Editing an antibody Fv against a Burkholderiaceae glutaredoxin family protein

The binder covers a surface of helix, strand and loop on its target, a glutaredoxin family protein from Burkholderiaceae. Charged side chains lie there among aromatic and aliphatic ones.

Target sequence: MKNAAAAAAPLLTLYSRAWCHLCEEMLTELEPLVRAFGARVEVVDVDADPALVECYDELVPVLVYEGVELSRYRLDAERVRAALATRAA

Starting antibody Fv: VH: QVQLVQSGSELKKPGASVKVSCKASGYTFTTYSIHWVRQAPGQGLEWMGWISTITGKPTYADDFKGRFVFSLDTSVSTAYLQISSLKAEDTAVYYCARPPQRPGGKEYWGQGTLVTVSS VL: DIVMTQSPLSLPVTPGEPASISCKSSQSLLDKYFGIIKLAWYLQKPGQSPQLLIYWVSNRASGVPDRFSGSGSGTDFTLKISRVEAEDVGVYYCKQDLGLGAFGQGTKLEIK

In silico complex, binder last:
């Protein structure tokens, strides 16, 4: 498989839970930004890993990009745009 | 003891407004969304939407975009449903609910508020 | 746009007999991120607020008797009561929790 653009696509990580309306709201708001920048979202279920439960229990959703937290609870769309625009350059 | 206590029944004329309150207690209000559900007399449940208690941002089902407004006062742990330009078809019981945030968690419902719109 | 269709809409039963309620969705309720199917069942007893019975197709909510079970595949879902008791009367709703949410029309379970 040879797709250099896919290998370079920005990856956002959303720490989340399956039963979490705030998490669903953030993901819904994130989708147009992801599409506009050709990014990908990896959704991490904090309940699947005891270490993540201990770390994130009361703190989901948390959006992380390249090790940096961009948003928590409410999507900061401008901060996400800025982070993704910087990478695209 | 988690509780959602709603305001009392309302009798209104067409064209008026109503504001239903839903006061939460027994938990940290800003950790759970509040959902609103309508049930017209003799009819089924209609999900209206929810409001984020952290951001204050409402989300409405398509049939409820317009005259229906969700709001909060977090200082008193209370969610509100306001209906403007009331119509006879707005006659219903309105429920607030707090869904669980984890598998196996409990869902809590208010007792319902009857709003009657009649000439 | 997910339409939830229940059948039957009225279900008279004799106490001690089983009951079965069908719910169909117009499209898949699979949450692709978590691999779960977001289908729930609710009961509204006469004069009461609704209560959650079953979540994610087959998981009983806390305090729900084990005579209640849920199953389903694809877009077809079933709630079963293995032995109906008088306290089970009321209206049963399926609800999809994918996207904006929506209830089925309801099934009224009554003692014959």
């Amino acid at each position: 498989m040879k797709n250099a653009a896919a290998a370079a696509a920005p990856l956002l990580t959303l720490y989340s839970r399956a039963w979490c309306h705030l998490c669903e709201e953030m993901l819904t708001e994130l989708e147009p930004l992801v599409r506009a920048f050709g990014a990908r979202v990896e959704v991490v279920d904090v309940d699947a890993d005891p270490a993540l439960v201990e770390c994130y229990d009361e703190l989901v959703p948390v959006l992380v990009y390249e090790g940096v937290e961009l948003s928590r609870y409410r999507l900061d769309a401008e901060r996400v745009r800025a982070a993704l625009a910087t990478r695209a350059a | 003891q988690v509780q959602l206590v709603q305001s009392g029944s309302e009798l209104k004329k067409p064209g008026a407004s109503v504001k239903v309150s839903c006061k939460a207690s027994g938990y940290t209000f800003t950790t759970y969304s509040i959902h609103w559900v309508r049930q017209a007399p003799g009819q089924g449940l209609e999900w209206m939407g929810w409001i984020s208690t952290i951001t204050g941002k409402p989300t409405y089902a398509d049939d409820f975009k317009g005259r229906f407004v969700f709001s909060l006062d977090t200082s008193v742990s209370t969610a509100y449903l306001q209906i403007s330009s009331l119509k006879a078809e707005d006659t219903a019981v309105y429920y607030c609910a707090r869904p669980p945030q984890r598998p196996g968690g409990k869902e809590y419902w208010g007792q319902g508020t009857l709003v009657t719109v009649s000439s | 746009d997910i339409v939830m269709t229940q059948s039957p809409l009225s279900l008279p039963v004799t106490p001690g007999e089983p009951a079965s309620i069908s719910c169909k969705s117009s499209q898949s309720l699979l949450d692709k991120y978590f691999g779960i199917i977001k289908l729930a069942w609710y009961l509204q007893k006469p004069g009461q607020s609704p209560q959650l019975l079953i979540y994610w197709v087959s998981n009983r909510a806390s305090g729900v008797p084990d005579r209640f079970s849920g199953s389903g595949s694809g877009t077809d879902f079933t709630l079963k009561i293995s032995r109906v008791e008088a306290e089970d009367v009321g209206v049963y709703y399926c609800k999809q929790d994918l996207g904006l949410g929506a209830f089925g029309q309801g099934t009224k379970l009554e003692i014959k």

Numbering runs sequentially along each chain, without an antibody numbering scheme. All structures and binding effects described here are computed, not measured. Each round edits the best design so far and is compared with it.

1. Could you help me understand how light-chain F34T/I36L affects recognition of the target? Prediction: Recognition suffers. In CDR-L1, an aromatic ring gives way to a small polar side chain, and isoleucine to its isomer. Neither this variant nor the starting design can be placed reliably on the target, so contacts cannot explain the decline. The starting design stays.

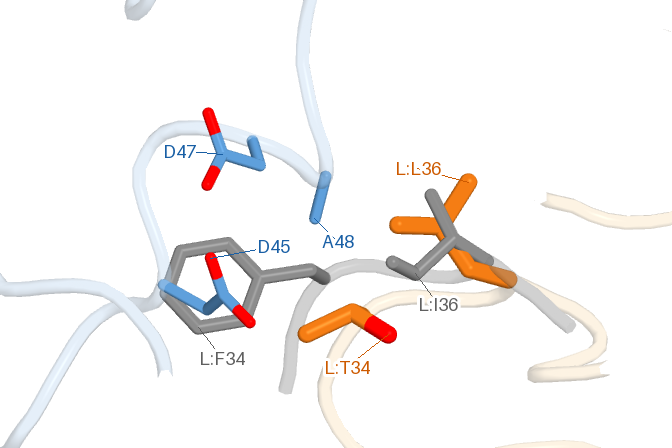
Light-chain F34T/I36L near target D45, D47 and A48, with the old binder laid onto the new pose, old side chains gray, new ones orange and target residues blue. Here and below, any dashes link polar atoms that lie close in one sampled model; only those that persist from model to model count as bonds in the text.

2. Does heavy-chain S33Q/R102V raise binding? Prediction: It doesn't; it lowers it. The edits lengthen a polar side chain in CDR-H1 and remove a positive charge from CDR-H3. The binder's position remains uncertain, leaving no structural explanation, and both edits are dropped.

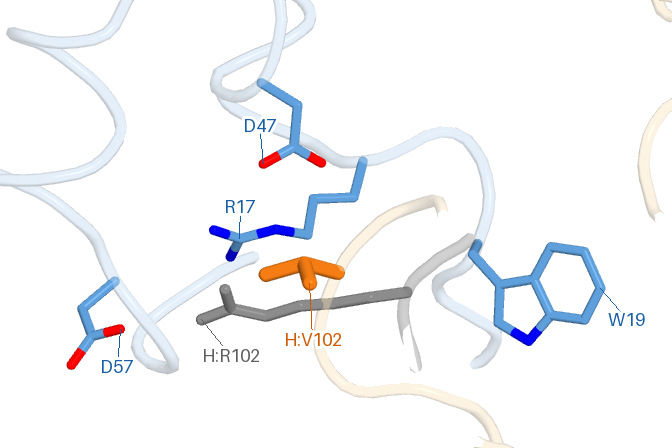
Heavy-chain R102V with target R17, W19, D47 and D57.

3. Should I prioritize heavy-chain P99L when choosing which binders to make? Prediction: No particular reason; binding is about unchanged. Leucine removes proline's backbone constraint in CDR-H3 and offers more hydrophobic surface, but no dependable binding arrangement emerges. The starting design remains the best so far.

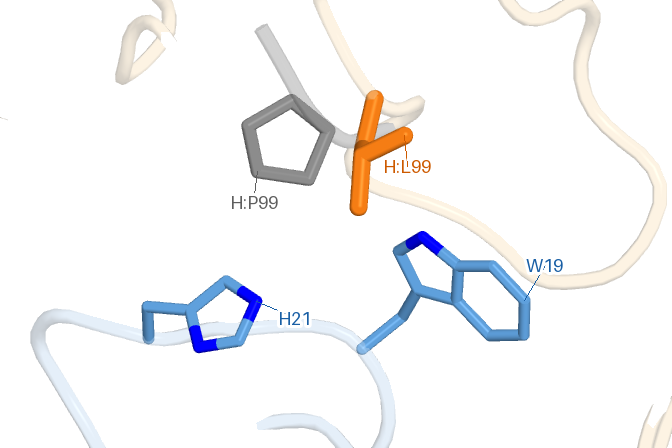
Heavy-chain P99L with target W19 and H21.

4. What does heavy-chain S52V/P99E do to recognition of the target? Prediction: Recognition improves. The binder now takes a well-defined position, with heavy-chain V52 in CDR-H2 against target H21 and L22, and heavy-chain E99 in CDR-H3 also against H21. Valine plausibly suits the nonpolar leucine, while glutamate offers histidine a polar partner. Neither edit can be credited alone, and both are carried forward.

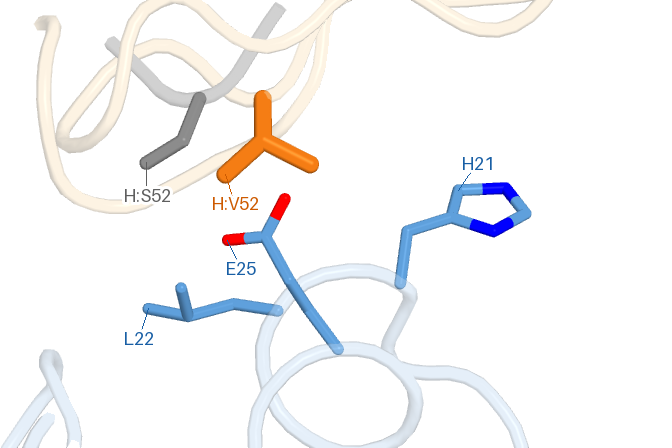
Heavy-chain S52V with target H21, L22 and E25.

5. Can you say whether heavy-chain P100I raises binding? Prediction: It does. The CDR-H3 proline has no consistent target contact, whereas isoleucine rests against target W19, which light-chain W56 now meets too. Covering this large aromatic side chain seems to outweigh the loss of hydrogen bonds from heavy-chain Y32 to target E58 and from heavy-chain Q101 to target R17 and D57. The edit is kept.

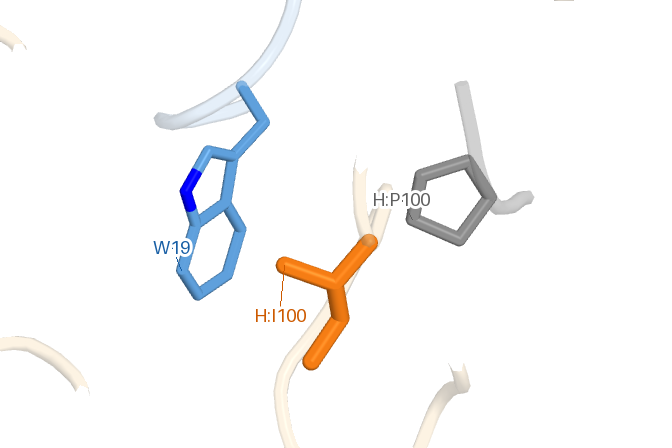
Heavy-chain P100I with target W19.

6. Does heavy-chain W50H/Q101E deserve priority? Prediction: No, deprioritize it; binding falls sharply. Beforehand, heavy-chain W50 in CDR-H2 lies against target H21, and heavy-chain Q101 in CDR-H3 grazes target R17, W19 and D47. Afterwards the binder has no reliable placement. A smaller ring may cover H21 poorly, or the new acid may repel D47. Neither edit is retained.

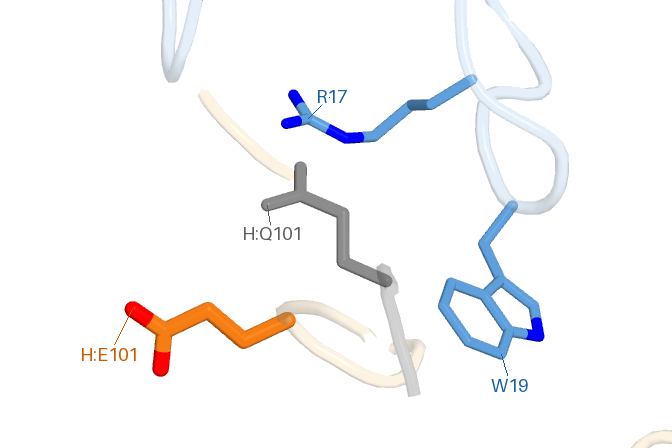
Heavy-chain Q101E with target R17 and W19.

7. How does light-chain F34S affect how well the binder recognises the target? Prediction: Recognition suffers greatly. The phenylalanine spans target S16, R17, A18, V43 and D45, and with serine the complex is no longer well defined. This single edit shows that the position matters, probably because serine cannot replace the ring's broad packing surface. Phenylalanine stays.

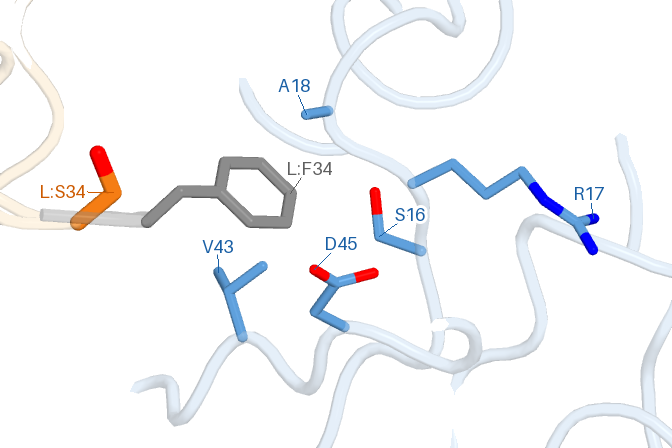
Light-chain F34S laid onto the earlier design's pose, with target S16, R17, A18, V43 and D45.

8. Does heavy-chain R102Y/P103L strengthen binding? Prediction: It doesn't; it weakens it greatly. In CDR-H3, heavy-chain R102 forms a salt bridge with target D57 while sitting near the like-charged target R17, and heavy-chain P103 fits against target W19 and D47. The variant's placement is uncertain. Losing the bridge or proline's hold on the loop shape could contribute, and the pair is set aside.

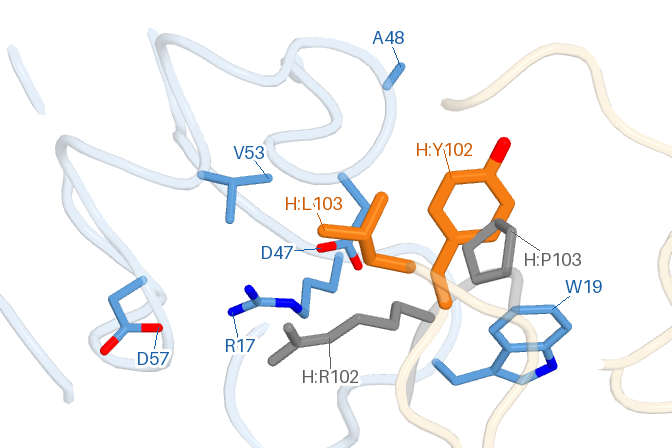
Heavy-chain R102Y/P103L with target R17, W19, D47, A48, V53 and D57.

9. Should I put heavy-chain W50R/light-chain F34Y among the first binders to make? Prediction: No; binding falls steeply. The original rings cover target H21 and the patch around target A18 and V43, respectively, while the variant has no trustworthy fit. Arginine trades an aromatic face for a charge, and tyrosine adds a hydroxyl that may be hard to bury. Either could be responsible, and neither is kept.

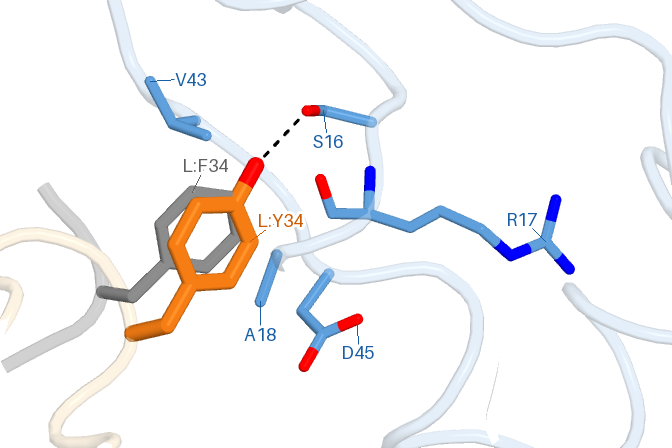
Light-chain F34Y with target S16, R17, A18, V43 and D45.

10. Could you explain the effect of heavy-chain T55E/light-chain D97Y on recognition? Prediction: Recognition suffers badly. Heavy-chain T55 in CDR-H2 leans on target R74, and light-chain D97 in CDR-L3 only brushes target W19. The edited binder cannot be positioned with confidence. Glutamate might seem a match for R74, but target E25 on the same surface could repel it, and the bulky tyrosine may also fit poorly. Both edits are dropped.

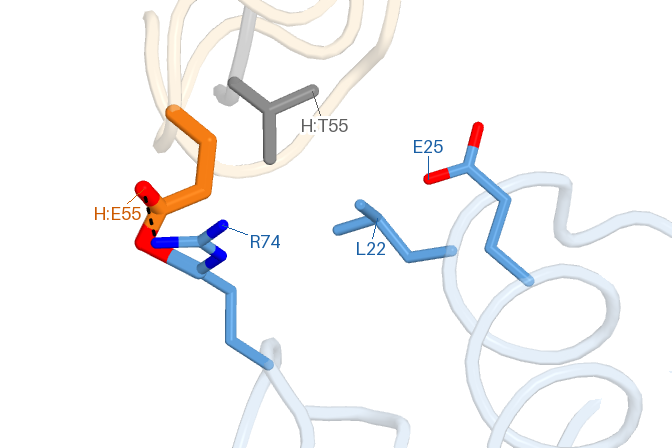
Heavy-chain T55E with target L22, E25 and R74.

11. Would heavy-chain T55E/I100F raise binding? Prediction: It wouldn't; it lowers it greatly. Heavy-chain T55 and I100 meet target R74 and W19, respectively, and replacing them leaves no clear binding arrangement. Phenylalanine may be too large for the space beside W19. A second steep decline casts suspicion on T55E, although neither round isolates it. The best design so far stands.

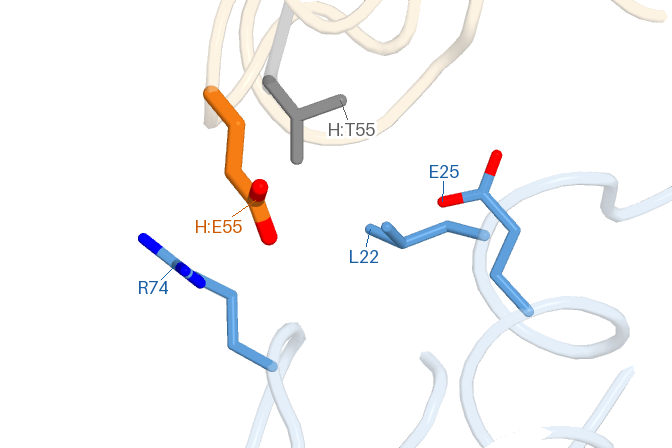
Heavy-chain T55E, shown with target L22, E25 and R74.

12. Is heavy-chain T28A/R102H worth prioritizing? Prediction: No, deprioritize it; binding falls. Heavy-chain position 28 in CDR-H1 makes no lasting contact with either side chain. Histidine at heavy-chain 102 only skims target R17, W19 and D47, giving up both the salt bridge to target D57 and the close approach of like charges at R17. Heavy-chain V52 gains contact with target E25. These mixed changes do not clearly explain the decline, and the pair is dropped.

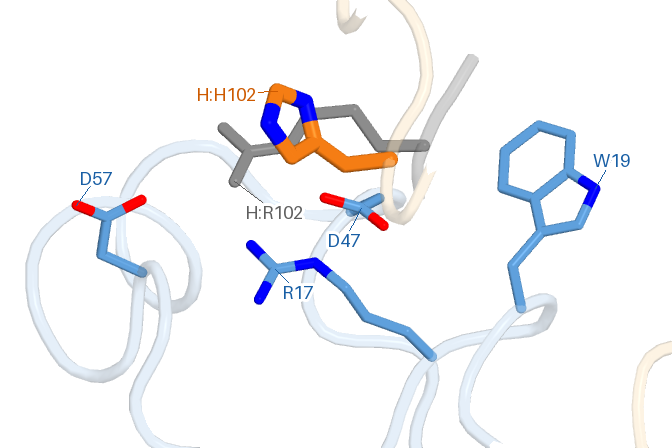
Heavy-chain R102H with target R17, W19, D47 and D57.

13. What happens to recognition with heavy-chain P103V/light-chain F34H? Prediction: Recognition suffers severely. Valine loses proline's contacts with target W19 and D47. Histidine hydrogen-bonds to target S16 and still meets R17, A18 and V43, but no longer D45. Elsewhere, heavy-chain V52 and I54 lose their packing against target H21 and L22, respectively, suggesting that the disturbance spreads across the interface. Neither edit goes forward.

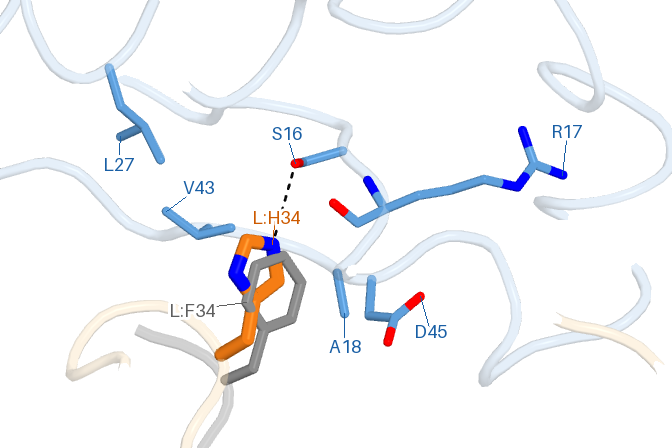
Light-chain F34H with target S16, R17, A18, L27, V43 and D45.

14. Does heavy-chain Q101W/light-chain G101Y raise binding? Prediction: It does. Where glutamine makes only glancing contact, tryptophan lies against target R17, D57, E58 and V60. In CDR-L3, tyrosine replaces a glycine that has no stable contact, and both packs against and hydrogen-bonds to target H21. Heavy-chain H35 loses its hydrogen bond to H21, while heavy-chain Y32 regains one to target E58 and heavy-chain V52 reaches target E25. The larger rings probably fill unused space, though their separate shares are unknown. Both are kept.

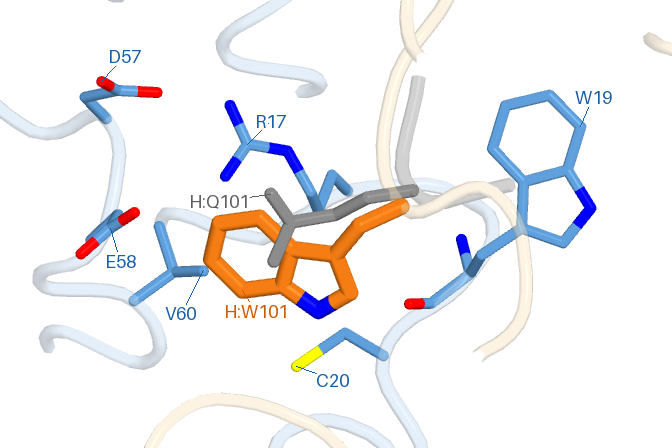
Heavy-chain Q101W with target R17, W19, C20, D57, E58 and V60.

15. Should I favor heavy-chain V52P when choosing binders? Prediction: No; binding falls sharply. Valine touches target H21, L22 and E25, whereas the proline variant has no dependable placement. Although similar in size, proline restricts the backbone and removes an amide hydrogen, so it may distort CDR-H2. Valine stays.

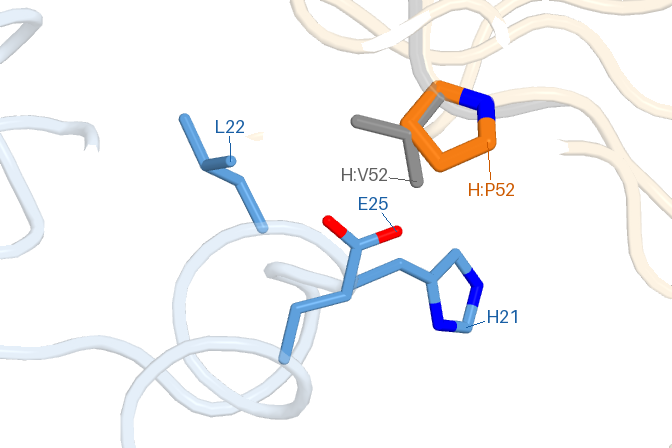
Heavy-chain V52P laid onto the earlier design's pose, with target H21, L22 and E25.

16. Can you help me understand what heavy-chain I54M/R102K does to recognition? Prediction: Recognition improves. Methionine in CDR-H2 preserves isoleucine's packing against target L22 and Y73 and its backbone hydrogen bond to target R74. Lysine only brushes target R17, W19 and D47, losing the bridge to target D57 along with the charge conflict at R17. Heavy-chain T55 gains packing against target E25. Relief of repulsion may help, but histidine also removes that conflict in round 12, so the cause remains unsettled. Both edits are carried forward.

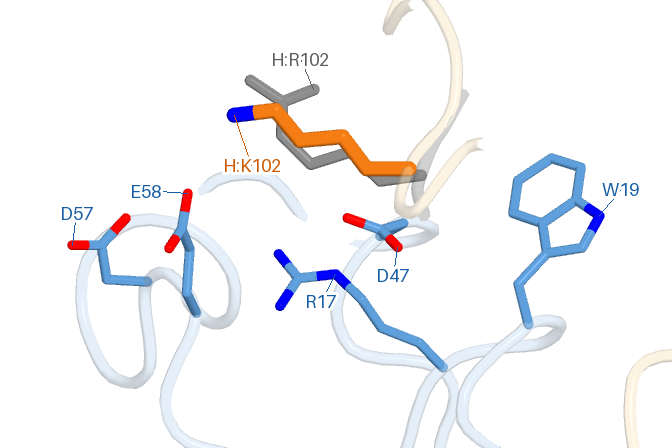
Heavy-chain R102K with target R17, W19, D47, D57 and E58.

17. Can you say whether heavy-chain I100T/K102E raises binding? Prediction: It doesn't; it lowers it greatly. Threonine scarcely reaches target W19, and glutamate loses even lysine's light contacts. Heavy-chain E99 loses a hydrogen bond to target H21, and heavy-chain T55 its packing against target E25. New contacts from heavy-chain H35 to target H21 and heavy-chain E99 to target C20 do not compensate. Poorer cover of W19 and an acid near target D47 and D57 are plausible causes. The pair is dropped.

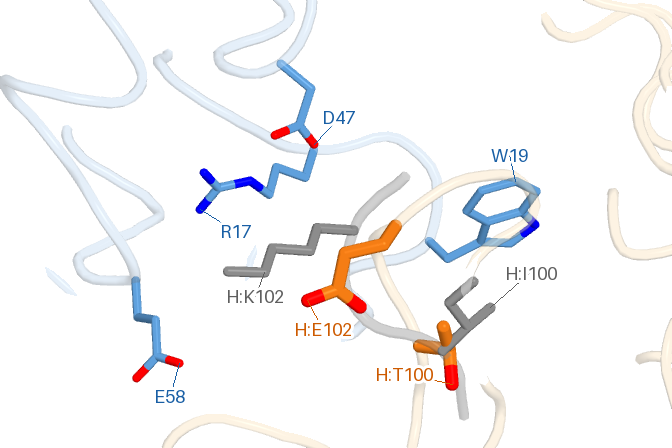
Heavy-chain I100T/K102E with target R17, W19, D47 and E58.

The best design overall comes from round 16 and carries heavy-chain S52V/I54M/P99E/P100I/Q101W/R102K with light-chain G101Y. It is predicted to bind far better than the start, through a confidently modelled interface.

Final sequence: VH: QVQLVQSGSELKKPGASVKVSCKASGYTFTTYSIHWVRQAPGQGLEWMGWIVTMTGKPTYADDFKGRFVFSLDTSVSTAYLQISSLKAEDTAVYYCAREIWKPGGKEYWGQGTLVTVSS VL: DIVMTQSPLSLPVTPGEPASISCKSSQSLLDKYFGIIKLAWYLQKPGQSPQLLIYWVSNRASGVPDRFSGSGSGTDFTLKISRVEAEDVGVYYCKQDLGLYAFGQGTKLEIK

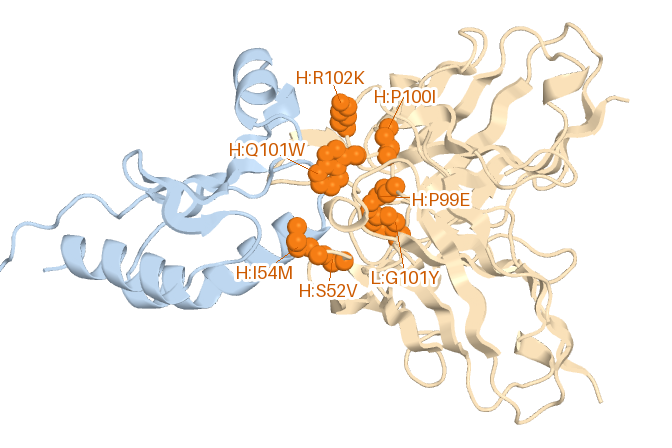
The whole final complex, with the target pale blue, the binder pale orange and side chains that differ from the start as orange spheres.

What does this target want from a binder? The predictions favor close packing around target W19 and H21. W19 is covered by aliphatic heavy-chain I100 and P103 and aromatic light-chain Y55 and W56. H21 takes packing from heavy-chain W50 and V52, with hydrogen bonds from heavy-chain E99 and light-chain Y101.

Around that core, they favor phenylalanine at light-chain 34 for the patch at target A18 and V43, and a large aromatic at heavy-chain 101, which meets target R17, C20 and V60 in the final model. A hydrophobic side chain at heavy-chain 54 suits target L22 and Y73, and threonine at heavy-chain 55 hydrogen-bonds to target E25. Every retained design keeps a positive charge at heavy-chain 102.

The predictions argue most directly against serine at light-chain 34 and proline at heavy-chain 52. Less certainly, because the evidence comes from paired edits, they discourage glutamate at heavy-chain 55, 101 or 102, threonine or phenylalanine at heavy-chain 100, and replacing heavy-chain W50 or P103.